A proline, wedged between a histidine and an aspartate, sits in a long loop of our target, a metal-binding protein from Clostridium. The binder facing that loop is a nanobody, numbered here straight along its chain rather than by an antibody scheme. All structures and binding outcomes below are computed, not measured.

Target: MYKIESHVVMTTTEDYIENYVDVPKFLGYCKKCDSYEKNWSCPEFNFDAKEFWEKYKYVYIIGTKVIFDKDVISGLGDMEVAKEQMQEALWKEKKVLMEKLWKLEEEYPGAISLSAGSCKLCKTCQRQMNNPCIHPDKMRYSIESIGGDVGKTLSQLLGIELQWAKDGKLPEYYTLVSGLLTNKGDIAIEF

Starting nanobody: QVQLQESGGGLVQTGGSLRLSCKASGRISSFNLMAWSRQAPGKQREFVASINLRLGQLYYSGSVKGRFTVSRDNAKETVYLQMNDLKPEDSAVYYCAALRPGKSMVAQLDYDYWGRGTQVTVSS

Predicted starting complex, target first:
Amino acid sequence: MYKIESHVVMTTTEDYIENYVDVPKFLGYCKKCDSYEKNWSCPEFNFDAKEFWEKYKYVYIIGTKVIFDKDVISGLGDMEVAKEQMQEALWKEKKVLMEKLWKLEEEYPGAISLSAGSCKLCKTCQRQMNNPCIHPDKMRYSIESIGGDVGKTLSQLLGIELQWAKDGKLPEYYTLVSGLLTNKGDIAIEF
Amino acid sequence: QVQLQESGGGLVQTGGSLRLSCKASGRISSFNLMAWSRQAPGKQREFVASINLRLGQLYYSGSVKGRFTVSRDNAKETVYLQMNDLKPEDSAVYYCAALRPGKSMVAQLDYDYWGRGTQVTVSS
């Protein structure tokens, strides 16, 4: 069906902020999202996103490349079937990835992970009812929600080429981009 | 055993301000959440405000949003509640609370540690 390749690169948060973070720009994109102000993991926030990055010395960027078999890409006679299968795989792998990241945080106290995309822990996020998050231990921000340029990170830092759907063809792979913020530069990440 | 100690309560006139402090006997960075609740005589204890100490997210009840601010000072192991534009209905005993890492909230006031409280009285 598909296979997984993991790519990990470490850099300082100082360098990452300088080269990859633009909070006003990516807030503009977030405002167009269906989750904007409906999810506690999404802007607007009542904290300063740049200050959040600055609490940590290092960021480990984790690219999880989900590579689909030829049969899935060609579809079983229907592109909608192929899209559904890809979406189900990405959803499953996002859940597996987040569990691995939470476990890393337990191994390295003081570290905090960054999720691939917005929080999906609840059917309806408590933010919609103006209640505190009920999963304060598991909700995480994504790189893009705190102003990180995921596209630039993927291409320039991870060295992974973006693929697009073109001419009726689906991409051969998708990449989930997540991270780990920490003050330790010697963390071993093996996924 | 972690102990939480509130201070800064007192008598203030309507429209006035107070700042409450909650000092922890250990490191506040070791908690997921620290929170403020309050209880007026004859009423149930109610949520006021909280801070996720790992993620920095602030939460406020509708009755205090825009008037109260939660902040922290890690060097002093202290969380603050700045209360502005106080009203008589804000009169209560204010309690500090904390939630250990790895816990989800079953109920809104389901915290592991509680302080003894500090009285705030807002006069007309």

That proline is the target's Pro136. At the start, the binder's CDR2 does much of the work around it: Asn52 hydrogen-bonds to its backbone, Arg54 pairs with the target's Glu105, and Leu55 rests against the target's Ile112, Met139 and Tyr141. Each candidate edits the current lead, initially this starting design.

We begin with P101R in CDR3, and predicted affinity improves. Neither proline nor arginine holds a steady contact here, so the contacts offer no direct explanation. The binder's Asn32 and Leu99 do settle against the target's Pro136, suggesting that the loops rearrange. This candidate becomes the current lead.

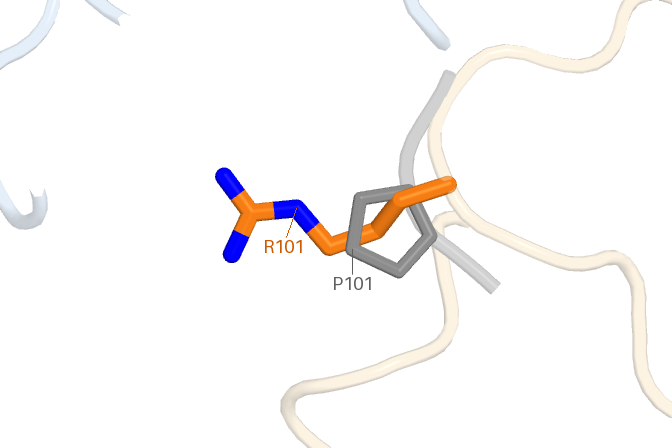
P101R, with no target residue near enough to draw; close-ups show old side chains in gray, new ones in orange and target residues in blue. Only one of the repeated predictions is pictured each time, with dashes for its possible hydrogen bonds; some don't hold up in repeat predictions, and the text doesn't count them.

Swapping in L33W, S50T, R54Y and Y59F gives a much weaker predicted binder, with no reliable placement on the target. The edits replace the binder's Leu33, which lay against the target's Pro136, and remove Arg54's charge. With no trustworthy new contacts to inspect, we cannot single out a cause.

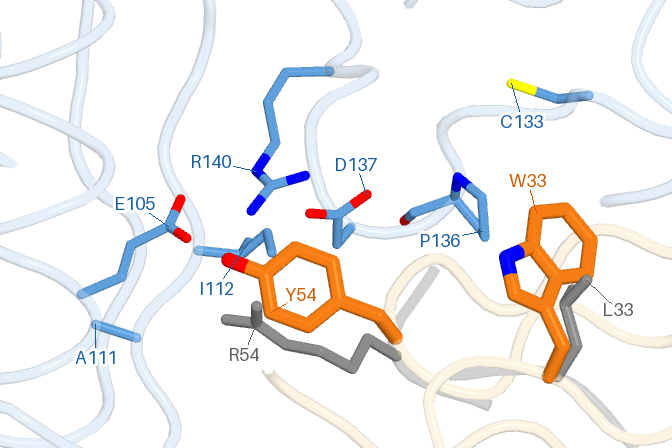
R54Y and L33W, laid onto the earlier pose, near the target's Glu105, Pro136 and Asp137.

Following N32A, L58R, G102R and S104V, modelled binding is enhanced. The binder's Ala32 still touches the target's Pro136 and Asp137, and Arg58 keeps a backbone hydrogen bond to the target's Asn46. Arg102 adds one from its own backbone to the target's Asp137, which the binder's Arg101 now also reaches. Val104 gives up serine's hydrogen bonds, so there are trades, and no edit can claim the gain alone. All four are carried into the current lead.

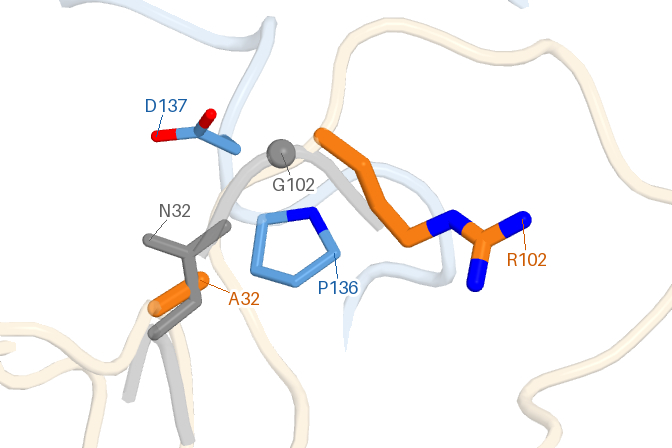
N32A and G102R beside the target's Pro136 and Asp137.

The Q57W candidate, set against the current lead, is predicted to bind far more weakly. This CDR2 glutamine lay against the target's Trp40 and hydrogen-bonded to its Asn46. Tryptophan instead meets the target's Phe52, Ile112, Met139 and Tyr141, the patch the binder's Leu55 uses, and the pose shifts. The large ring probably finds its hydrophobic partners at the expense of the overall fit.

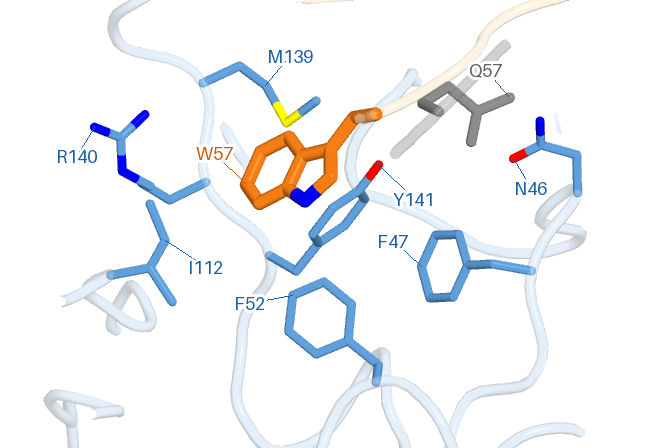
Q57W among the target's Asn46, Phe52, Ile112, Met139 and Tyr141.

After R58S, R101N, K103D and L109M, the modelled complex is much less stable. The binder's positions 58, 101 and 109 keep their contacts. Its Lys103, however, had formed a salt bridge with the target's Asp137 and leaned on Trp102 and Lys138, while aspartate holds nothing steadily. Reversing that charge is a plausible culprit, though it is never tested alone.

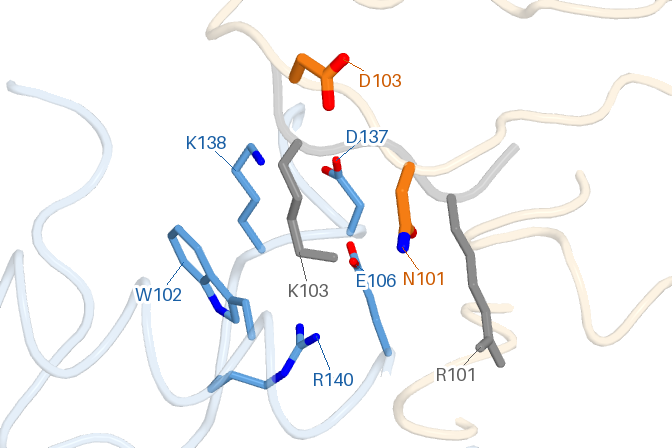
K103D and R101N near the target's Trp102, Asp137 and Lys138.

Next come N52W, R54F, R58N and R102N, and predicted affinity falls sharply. No dependable pose emerges. The binder loses the asparagine that bonded to the backbone of the target's Pro136, along with several positive charges, and gains two bulky rings in CDR2. Any of these could contribute.

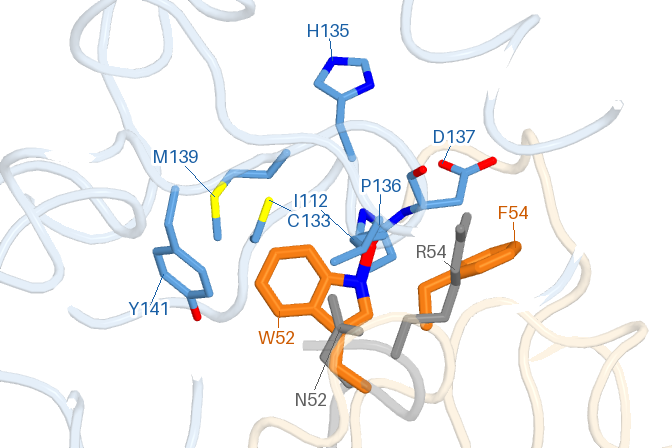
R54F and N52W with the target's Ile112, Pro136, Asp137 and Met139.

Swapping in R54Y alone leaves a far weaker binder in the prediction. In the current lead, Arg54 forms salt bridges with the target's Glu105 and Asp137 and hydrogen-bonds to the backbone of its Ala111. Tyrosine merely rests against the target's Ile112 and Asp137. The binder's Arg101 picks up a salt bridge to Glu105, but that does not make up the loss. This spot appears to need arginine's charge and hydrogen bonding, even with the target's Arg140 nearby.

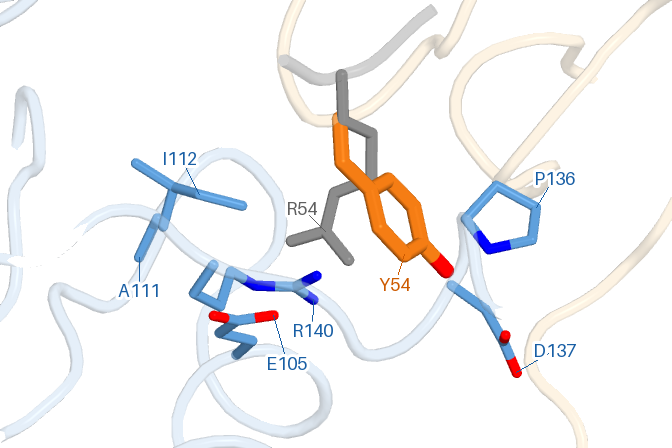
R54Y beside the target's Glu105, Ala111, Ile112 and Asp137.

With R102Y, V104E, M105F and V106A, computed binding is greatly reduced. Tyr102 lies against the target's His135 and Asp137, but the other edited residues have no steady partner. Gone are Met105's contacts with the target's Leu121, His135 and Lys138, and Val106's hold on its Ile134 and His135. This stretch of CDR3 seems to let go as a unit.

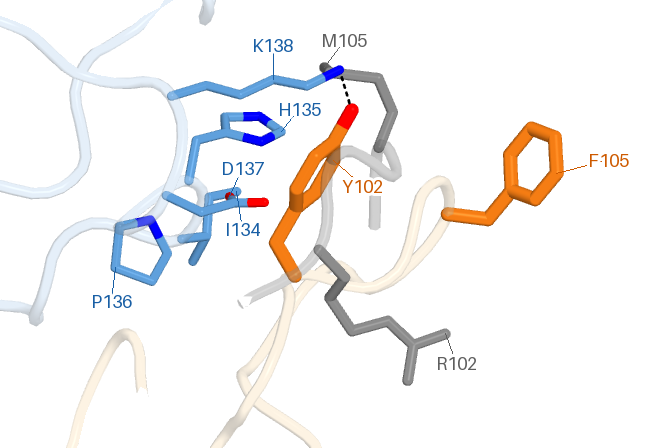
R102Y and M105F, with the old binder laid onto the new pose, by the target's Ile134 through Lys138.

The R101H candidate is expected to bind much more weakly than the current lead. Locally that is surprising, since histidine still touches the target's Asp137 and even adds a hydrogen bond. Elsewhere, though, the binder's Arg54 loses its salt bridge to that aspartate, and its Leu99 leaves the target's Pro136. Arg101 may matter mostly for how it arranges its neighbours.

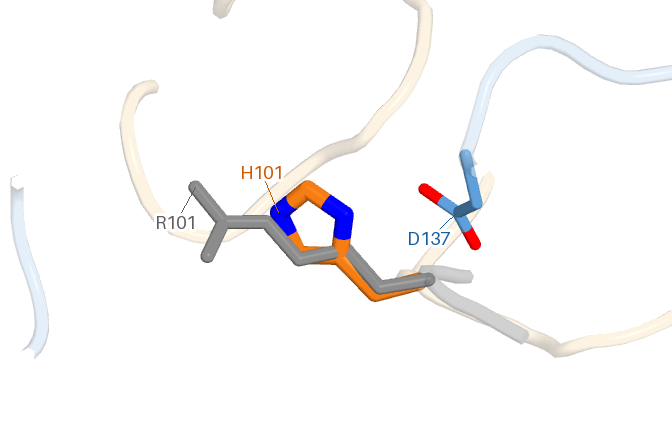
R101H next to the target's Asp137.

Following L109Y, the predicted complex is less stable. Leucine, late in CDR3, nestles against the target's Ile134 and Pro136, whereas tyrosine only grazes its Pro132. A long, flat ring probably fits this nonpolar spot less well than a branched side chain.

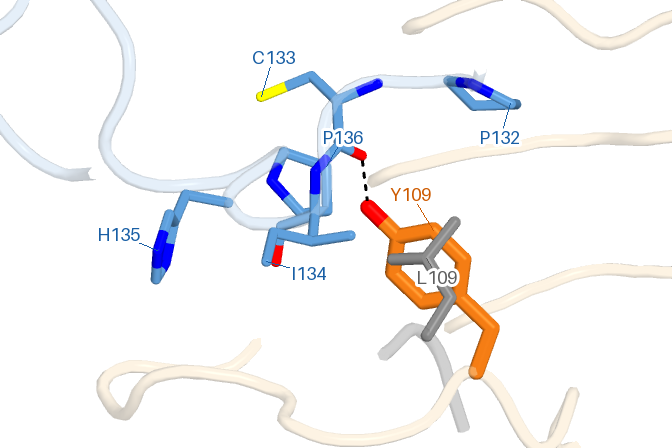
L109Y alongside the target's Pro132, Ile134 and Pro136.

Now L109G, and modelled affinity drops steeply. Glycine has no side chain to offer the target's Ile134 and Pro136, and the binder's Lys103 also loses some of its packing. Together with the tyrosine result, this suggests the position needs filling, and with a suitable shape.

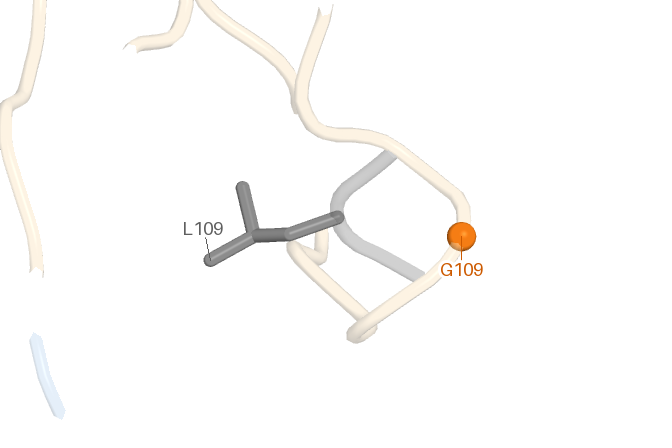
L109G, with the old binder laid onto the new pose and no target residue near enough to draw.

Swapping in V106I makes a weaker predicted binder. Valine sits against the target's Ile134 while its backbone hydrogen-bonds to the target's His135. Isoleucine only brushes them, and the bond is gone. Even one extra carbon may be enough to push CDR3 out of place.

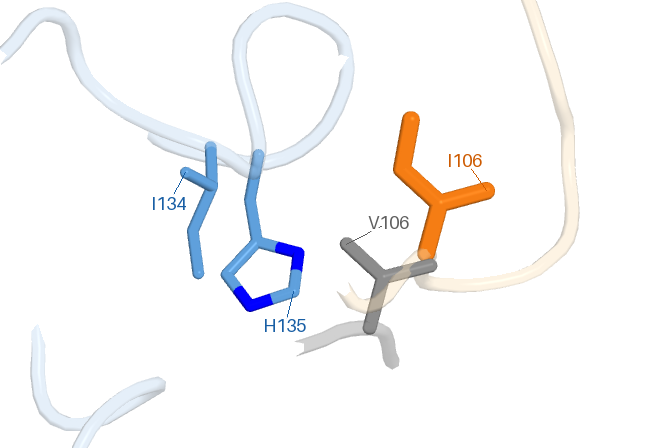
V106I beside the target's Ile134 and His135.

Following L33F, L55I, R101K and V104I, predicted binding is heavily reduced, and the nanobody finds no convincing position. These edits look conservative, yet they reshape the binder's Leu33, at the target's Pro136, and its Leu55, in the patch around the target's Met139. Similar chemistry need not mean similar fit, though the responsible edit remains unknown.

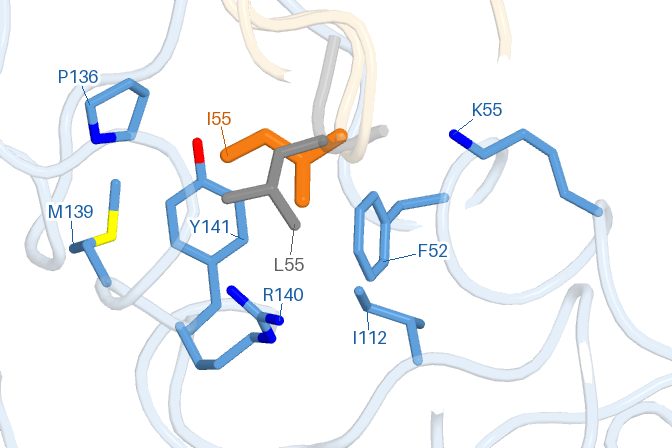
L55I, laid onto the earlier pose, among the target's Phe52, Ile112, Met139 and Tyr141.

The candidate carrying R54P, L55F, G56I and L109A is a far weaker binder by prediction, again without a credible pose. It removes Arg54's salt bridges and shortens Leu109, disturbing two binder positions that were sensitive alone. Adding proline and replacing glycine may also strain CDR2.

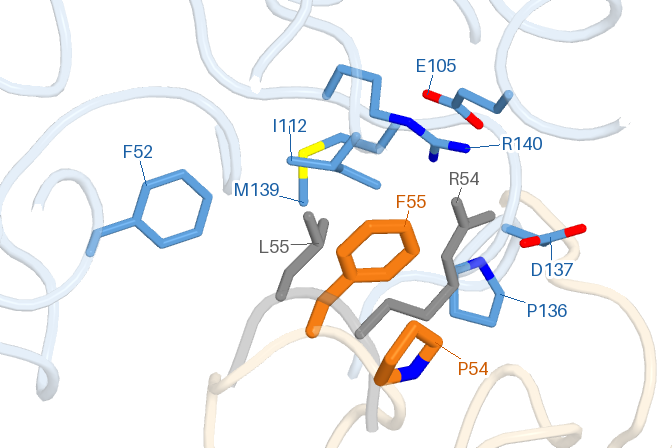
L55F and R54P, laid onto the earlier pose, near the target's Phe52, Glu105, Ile112 and Asp137.

After L99M, R101H, M105T and V106F, the computed complex is far less stable. Met99 and His101 only skim the target's Pro136 and Asp137, respectively, while Thr105 and Phe106 make no lasting contact. R101H was already costly alone, so the share owed to the others is unclear.

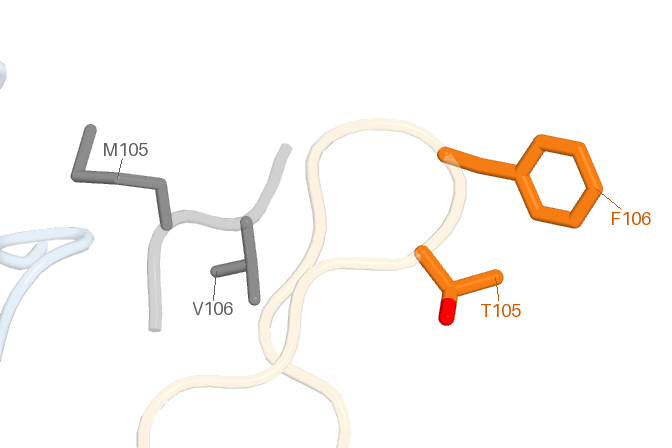
M105T and V106F, with the old binder laid onto the new pose and no target residue near enough to draw.

The best design overall therefore combines P101R with N32A, L58R, G102R and S104V. It is predicted to bind far better than the start, with a confidently modelled interface.

Final nanobody: QVQLQESGGGLVQTGGSLRLSCKASGRISSFALMAWSRQAPGKQREFVASINLRLGQRYYSGSVKGRFTVSRDNAKETVYLQMNDLKPEDSAVYYCAALRRRKVMVAQLDYDYWGRGTQVTVSS

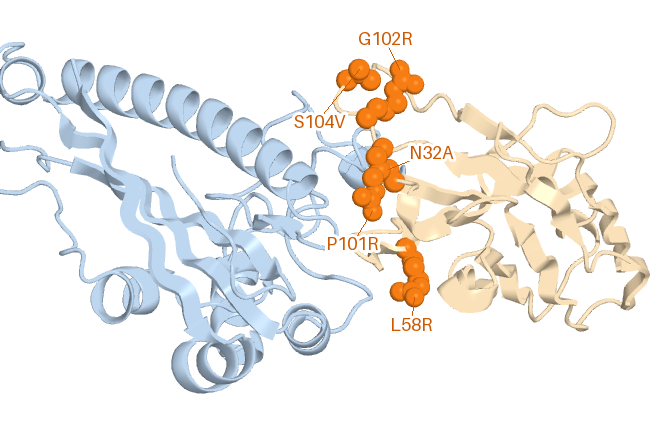
The final complex, with the target in pale blue, the binder in pale orange and side chains that differ from the start as orange spheres.

For this target, the predictions favor a binder that wraps the loop from Pro132 to Tyr141 with snug nonpolar side chains and meets Glu105 and Asp137 with positive charge. On the binder, single edits support arginine at 54 for salt bridges, arginine at 101 for a seemingly indirect role, glutamine at 57 beside the target's Asn46, compact valine at 106 against its Ile134, and leucine at 109 over its Ile134 and Pro136. The binder's Leu33, Asn52, Leu55, Tyr59, Lys103 and Met105 also carry the modelled interface, although they were only ever edited in groups.

The predictions disfavor aromatic rings at binder positions 54, 57 and 109, histidine at 101, extra bulk at 106 and an empty space at 109. They also argue for judging the whole interface, because an edit can gain a contact of its own while its neighbours lose theirs.